Client: The site I want to bind on a four helix bundle protein from an Omnitrophica bacterium is mostly greasy helix surface, interrupted by polar and acidic side chains. How can a minibinder cover the one and accommodate the other?

The target sequence is: MYTVFLNIALRSAFEVDSWINLIKDGKILNISSNSMLDAIKAENEQIIKMLIKLIHSQIHLKLNTQNLPLKT

My starting binder is: HSERRALYQFFLQLLVVFIARGLIRSGDEDEELVARFIRMYERIREKIEEGDDDALDDLFEFLEAIREAFPDQPSLQERLDILMELMEEFRRNQ

Predicted starting complex, target first:
């Protein structure tokens, strides 16, 4: 389901960020294109923000249909 | 080996991020497609955790499924091509 995927994707995005930092700091994979890693990291950060926003939107819809109104 | 497992995890997680990009840009909420991606993700994750070297073949399958799902996103297709080339280089050095 879409919500399940959004949570998987958010965890994956945080792991990608951690992997990129380790690669750049330790040069473990000896990737010659630091500009490629920087581009992936920047895109990943934008995707994290979008995923957090989408997940919060799903949580708010669920609370709105089940519980007392919350100040949002 | 732990380094190989870490690399497979990186490939897997990056592919999931590419799916998220594809879904966000398309705005498509095809639940059948998403369910298929979740099943592929869980299967591959389990294989990687068990140290099954066949996981790399499944990662290539996953990449191709993403390519087929978002044919009208040329920037995503370019990133998939780059990742595929990196994964092929890894396979050749095995």
């Amino acid at each position: 389901m879409y919500t399940v995927f959004l949570n998987i994707a958010l965890r994956s995005a945080f792991e990608v960020d951690s992997w990129i930092n380790l690669i750049k700091d330790g040069k473990i994979l000896n990737i010659s294109s630091n500009s490629m890693l920087d581009a992936i990291k920047a895109e990943n950060e934008q995707i994290i923000k979008m995923l957090i926003k989408l997940i919060h939107s799903q949580i708010h819809l669920k609370l709105n249909t089940q519980n007392l109104p919350l100040k949002t | 080996h732990s380094e190989r497992r870490a690399l497979y995890q990186f490939f897997l997680q990056l592919l999931v991020v590419f799916i998220a990009r594809g879904l966000i840009r398309s705005g498509d909420e095809d639940e059948e497609l998403v369910a298929r991606f979740i099943r592929m993700y869980e299967r591959i994750r389990e294989k990687i955790e068990e140290g099954d070297d066949d996981a790399l073949d499944d990662l290539f399958e996953f990449l191709e499924a993403i390519r087929e799902a978002f044919p009208d996103q040329p920037s995503l297709q370019e990133r998939l091509d780059i990742l595929m080339e990196l994964m092929e280089e890894f396979r050749r050095n095995q």

Consultant: The starting design lays its first helix along the site, supported by the second and fourth. Every structure and binding change here comes from a model's prediction, not from measurement. Each candidate carries substitutions in the binder and is compared with the baseline, the best design so far.

Client: Does binding improve with leucine in place of Phe10, isoleucine in place of Val34 and glutamate in place of Arg79?

Consultant: No, predicted binding falls, and no reliable pose emerges. In the baseline, Phe10 rests on the target's Trp19, Val34 covers its Met1, Tyr2 and Phe5, and Arg79 forms a salt bridge with its Glu43. A glutamate could repel Glu43, though the three effects cannot be separated.

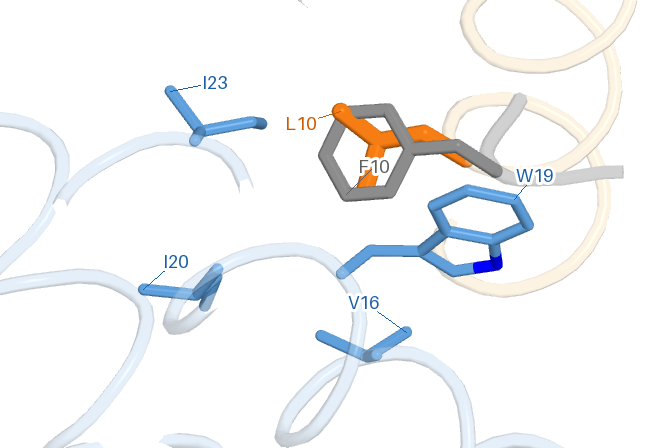
Leucine in place of Phe10 near the target's Val16, Trp19, Ile20 and Ile23, with the old side chain gray, the new one orange and target residues blue. Throughout, dashed lines are the polar contacts of just the one model drawn; the text follows the consensus of the predictions, so the two can differ.

Client: Is binding tighter or looser with leucine in place of Gln9?

Consultant: Neither; it is predicted to bind about as well. Both side chains lie against the target's Trp19, so extra greasiness here seems to add little. The baseline stays.

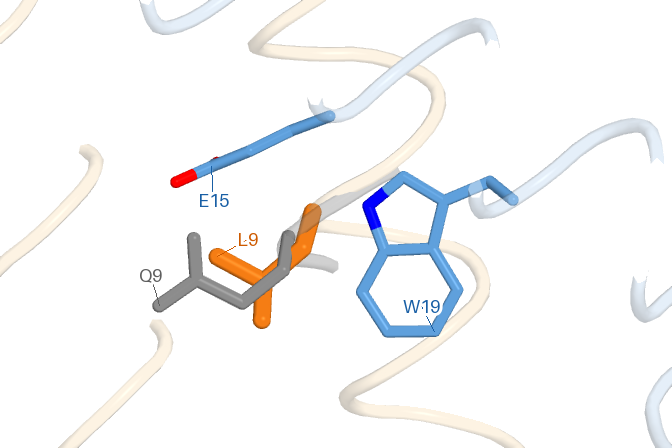
Leucine in place of Gln9, beside the target's Glu15 and Trp19.

Client: How would you classify the effect of aspartate in place of Val16, tryptophan in place of Val17 and tyrosine in place of Val34?

Consultant: Predicted binding is greatly decreased, with no dependable pose. Val16 sits against the target's Phe5, Ile8, Ala9 and Ser12, and Val17 against its Ser12, Ala13 and Ile47. Burying a charge and forcing in two large rings probably disrupts the close fit of these valines.

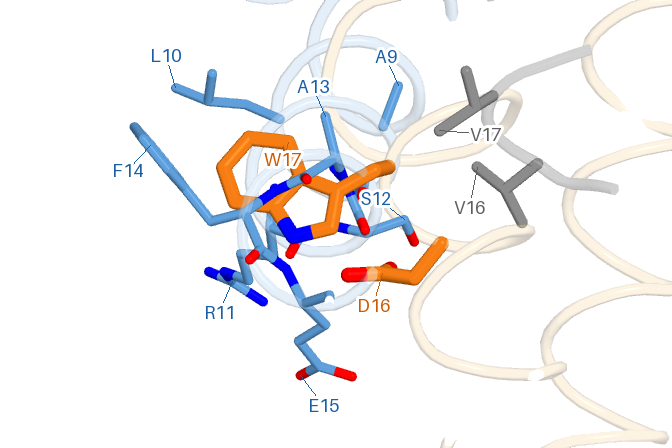
Tryptophan in place of Val17 and aspartate in place of Val16, laid onto the baseline's pose near the target's Ile8, Ala9, Ser12 and Ala13.

Client: Which way does binding move with methionine in place of Leu14, proline in place of Val17 and glutamine in place of Glu31?

Consultant: Downward in the prediction, and the pose is uncertain. Leu14 normally meets the target's Val16 and Ile40, while Glu31 only grazes its Met1. I suspect the proline, which lacks a backbone hydrogen bond donor and could bend the main binding helix.

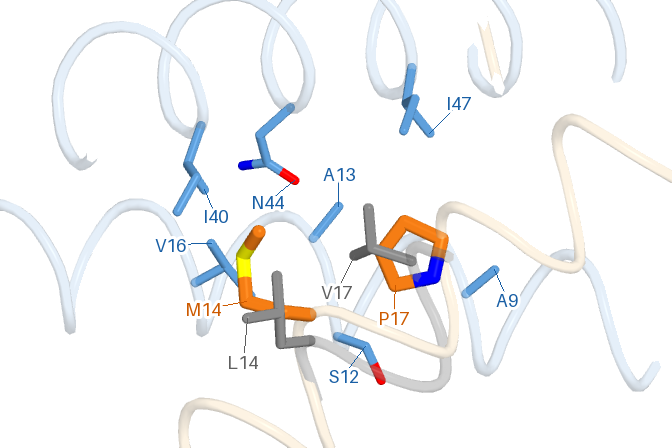
Proline in place of Val17 and methionine in place of Leu14, with the target's Ser12, Ala13, Val16, Ile40 and Ile47.

Client: What is your verdict on isoleucine in place of Leu14, aspartate in place of Glu31 and phenylalanine in place of Tyr41?

Consultant: Neither help nor hindrance to predicted binding. Ile14 keeps the target's Val16 but leaves its Ile40, Asp31 still only brushes its Met1, and Phe41 meets its Ile8 as tyrosine does. The tyrosine hydroxyl appears dispensable. The baseline stands.

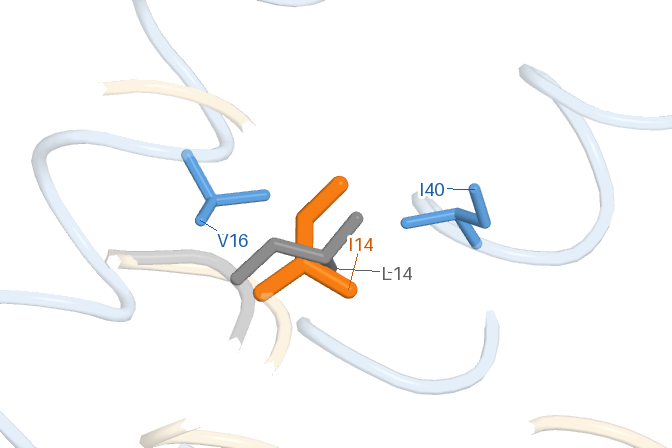
Isoleucine in place of Leu14, with the target's Val16 and Ile40.

Client: Where does a candidate stand with phenylalanine in place of Leu7, proline in place of Ile19 and tyrosine in place of Arg21?

Consultant: Behind the baseline in predicted binding, without a trustworthy pose. The original residues touch the target's Leu29, Phe5 and Glu43, respectively. Tyrosine cannot reproduce Arg21's salt bridge, and proline may distort the first helix; either could contribute.

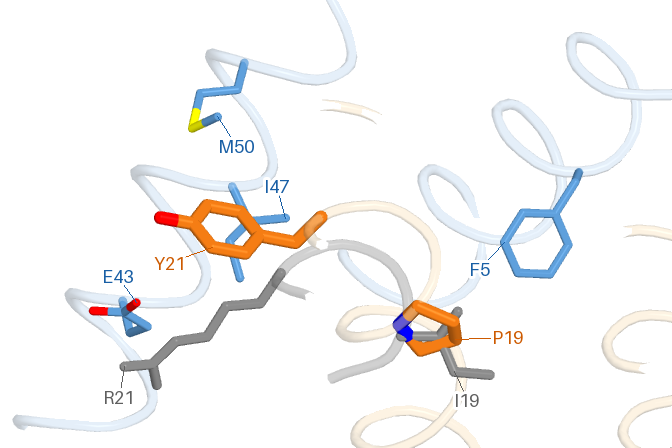
Tyrosine in place of Arg21 and proline in place of Ile19, with the target's Phe5, Glu43, Ile47 and Met50.

Client: Is binding enhanced by tyrosine in place of Leu23, isoleucine in place of Val34 and lysine in place of Arg79?

Consultant: No, predicted binding is essentially unaltered, so the baseline remains. Tyr23 stays on the target's Phe5, though the binder's Val16 leaves it, and Ile34 loses the target's Tyr2. Lys79 touches the target's Glu43 without a salt bridge, suggesting that this charge pair is not essential.

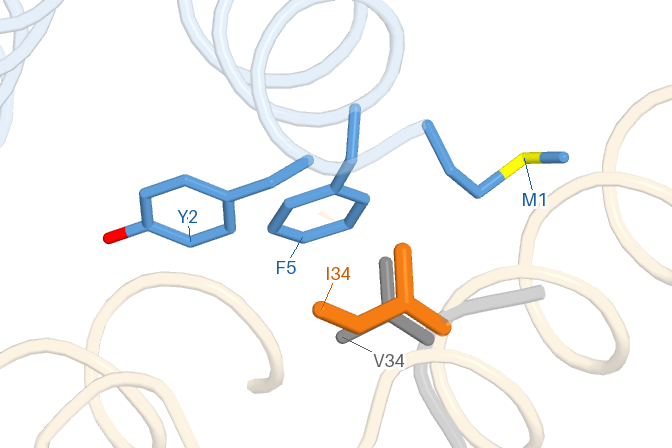
Isoleucine in place of Val34, by the target's Met1, Tyr2 and Phe5.

Client: Does isoleucine in place of Arg79, on its own, tighten or loosen binding?

Consultant: It is predicted to bind far more tightly, and becomes the baseline. This fourth-helix position trades its salt bridge for packing against the target's Ile40 and Glu43. The binder's Phe18, Leu23 and Ile24 also gain the target's Ile47, Tyr2 and Leu51, respectively, although Gln13 loses a hydrogen bond to the target's Ser12. I infer that covering greasy surface here is worth more than an exposed charge pair, and helps the whole binder settle.

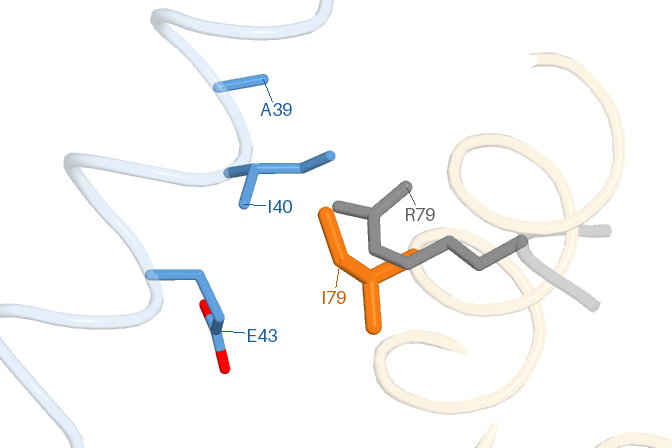
Isoleucine in place of Arg79, facing the target's Ala39, Ile40 and Glu43.

Client: How do you class serine in place of Glu31?

Consultant: Unchanged, by prediction, and it is not kept. In this baseline Glu31 has no lasting contact, and serine merely skims the target's Met1, so the position looks peripheral.

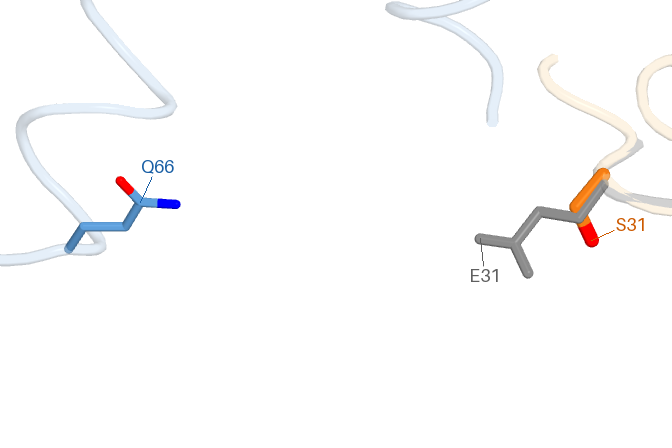
Serine in place of Glu31, with the target's Gln66.

Client: Which direction does binding take with methionine in place of His1, arginine in place of Gln9 and aspartate in place of Gln13?

Consultant: Downward, as modelled. Position 1 stays clear of the target, and Arg9 lies more fully on its Trp19. Gln13 hydrogen bonds to the target's Glu15 and Trp19; Asp13 bonds to its Ser12 and Trp19 but puts a negative charge beside Glu15. That repulsion is a plausible cause, and the binder's Phe18 and Ile79 lose hydrophobic contacts too.

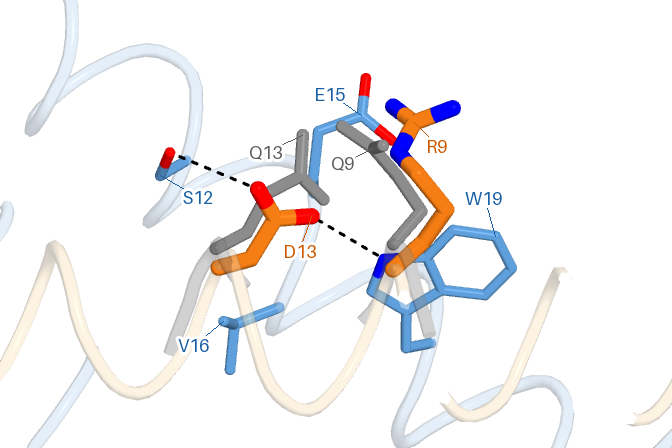
Aspartate in place of Gln13 and arginine in place of Gln9, with the target's Ser12, Glu15 and Trp19.

Client: Is it a help or a hindrance to have tryptophan in place of Ala6, alanine in place of Val16 and leucine in place of Tyr41?

Consultant: Neither, really, in the prediction, so the baseline holds. Trp6 keeps the target's Trp19 and adds its Ile28, while the smaller Ala16 and Leu41 both withdraw from its Ile8 and only graze the surface. A gain at one end may offset losses at the other.

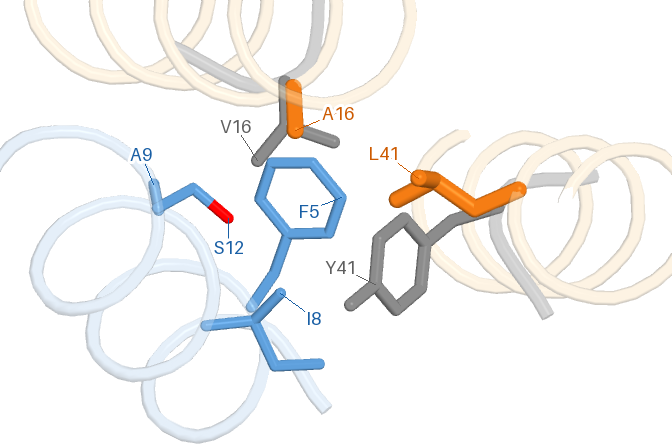
Alanine in place of Val16 and leucine in place of Tyr41, with the target's Phe5, Ile8, Ala9 and Ser12.

Client: Where do I stand with alanine in place of Leu14, proline in place of Glu31 and arginine in place of Ser75?

Consultant: Ahead of the baseline in predicted binding, and all three carry forward. Arg75 makes a salt bridge to the target's Glu43 where serine had no steady contact, and Pro31 stays off the interface. Ala14 gives up the target's Ile40 and most contact with its Val16, but the binder's Phe10 and Leu83 now reach Ile40, and Arg25 gains the target's Met50. Charge pairing and repacking may both contribute.

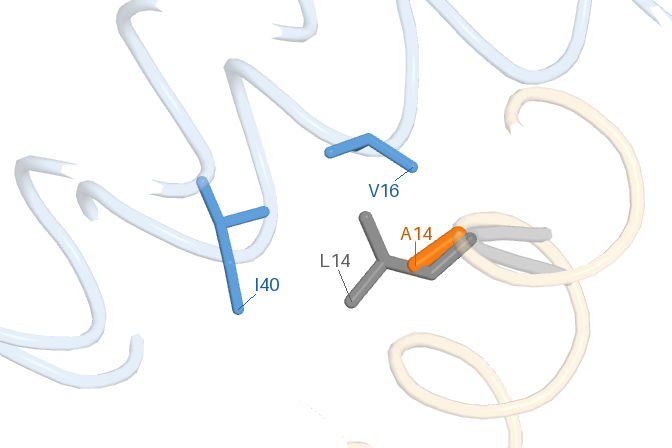
Alanine in place of Leu14, with the target's Val16 and Ile40.

Client: Does tyrosine in place of Leu23, now by itself, enhance binding?

Consultant: No, it reduces predicted binding. Leucine nestles against the target's Tyr2 and Phe5, whereas tyrosine hardly reaches Phe5, and the binder's Val16, Ala20 and Arg25 each lose a contact. Its earlier tolerance came with other substitutions, in a baseline where Leu23 did not yet engage Tyr2, so there may now be more to lose.

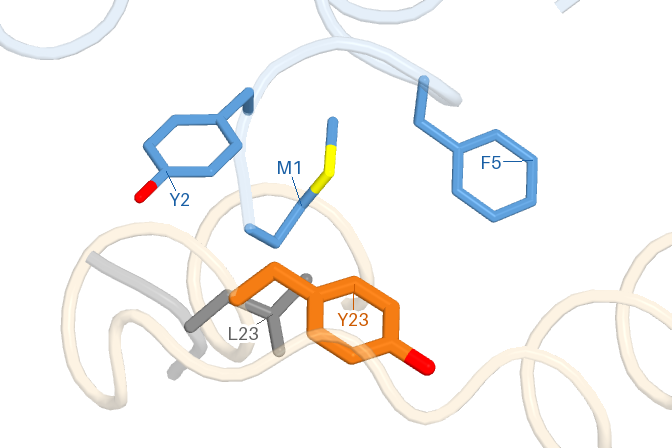
Tyrosine in place of Leu23, by the target's Met1, Tyr2 and Phe5.

Client: Is binding tighter or looser with leucine in place of Ala6, tryptophan in place of Ile19 and leucine in place of Arg25?

Consultant: Looser, the model predicts. Leu6 extends from the target's Trp19 to its Ile23 and Ile28, but Leu25 drops its Met50. The binder's new Trp19 stays on the target's Phe5, while Val16 leaves that ring and Gln13 changes hydrogen bond partners. The bulky indole may shift the helix, though no substitution is isolated.

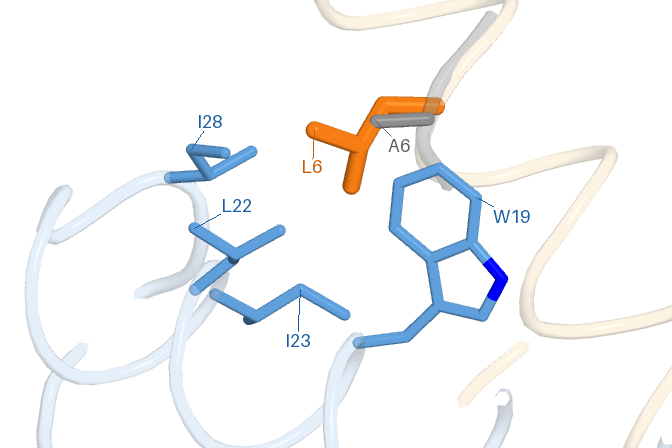
Leucine in place of Ala6, with the target's Trp19, Leu22, Ile23 and Ile28.

Client: How would you classify isoleucine in place of Ala6, arginine in place of Glu29 and methionine in place of Ile79?

Consultant: Predicted binding is increased, making this the baseline. Where alanine touches only the target's Trp19, Ile6 also covers its Leu22, Ile23 and Ile28. Arg29 retains the target's Tyr2, and Met79 its Ile40 and Glu43. Filling that hydrophobic patch may help, but the credit belongs to the set, especially as larger residues at position 6 bring no net gain in the earlier combinations.

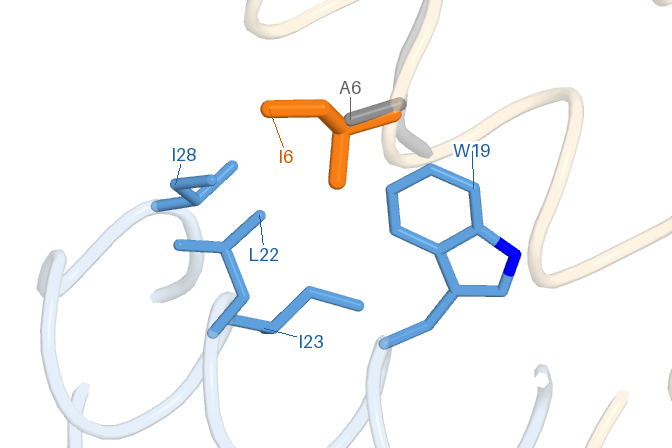
Isoleucine in place of Ala6, with the target's Trp19, Leu22, Ile23 and Ile28.

Client: Which way does binding go with alanine in place of Glu3?

Consultant: Nowhere; the prediction stays flat, and Glu3 remains. Both residues touch the target's Ile28, so the carboxylate seems unimportant. The binder's Ala20 loses the target's Leu51 at no evident cost.

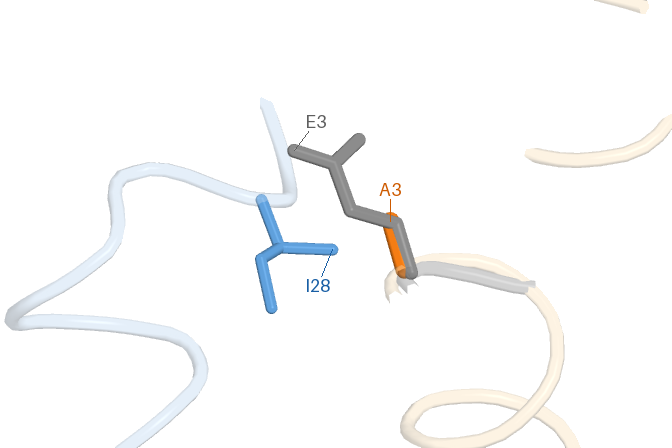
Alanine in place of Glu3, beside the target's Ile28.

Client: Which design is best overall?

Consultant: The one carrying Ile6, Ala14, Arg29, Pro31, Arg75 and Met79. It is predicted to bind far better than the start, with a confidently modelled interface.

Its sequence is: HSERRILYQFFLQALVVFIARGLIRSGDRDPELVARFIRMYERIREKIEEGDDDALDDLFEFLEAIREAFPDQPRLQEMLDILMELMEEFRRNQ

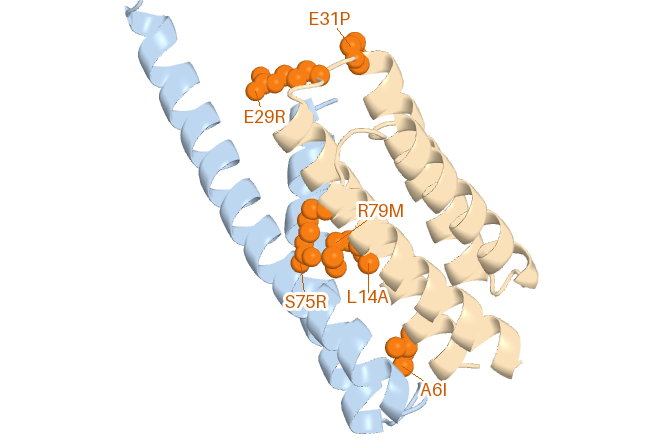
The final complex, with the target pale blue, the binder pale orange and side chains that differ from the start as orange spheres.

Client: So what does this target want from a binder?

Consultant: The predictions favor an unbroken, largely hydrophobic first helix. Ile6 and Phe10 cover the patch around the target's Trp19, compact valines at 16 and 17 fit near its Ala9 and Ala13, and Leu23 meets its Tyr2 and Phe5. On the fourth helix, they favor isoleucine or methionine at 79 over the target's Ile40, with room left by a small residue at 14.

Among polar contacts, they favor neutral Gln13 beside the target's Glu15, and arginines at 21 and 75 paired with its Glu43. Binder positions 3, 9 and 31 look tolerant. Avoid tyrosine at 23 and, on the less certain evidence of combined substitutions, prolines within the first helix, large rings at 17 or 19, and acids at 13, 16 or 79.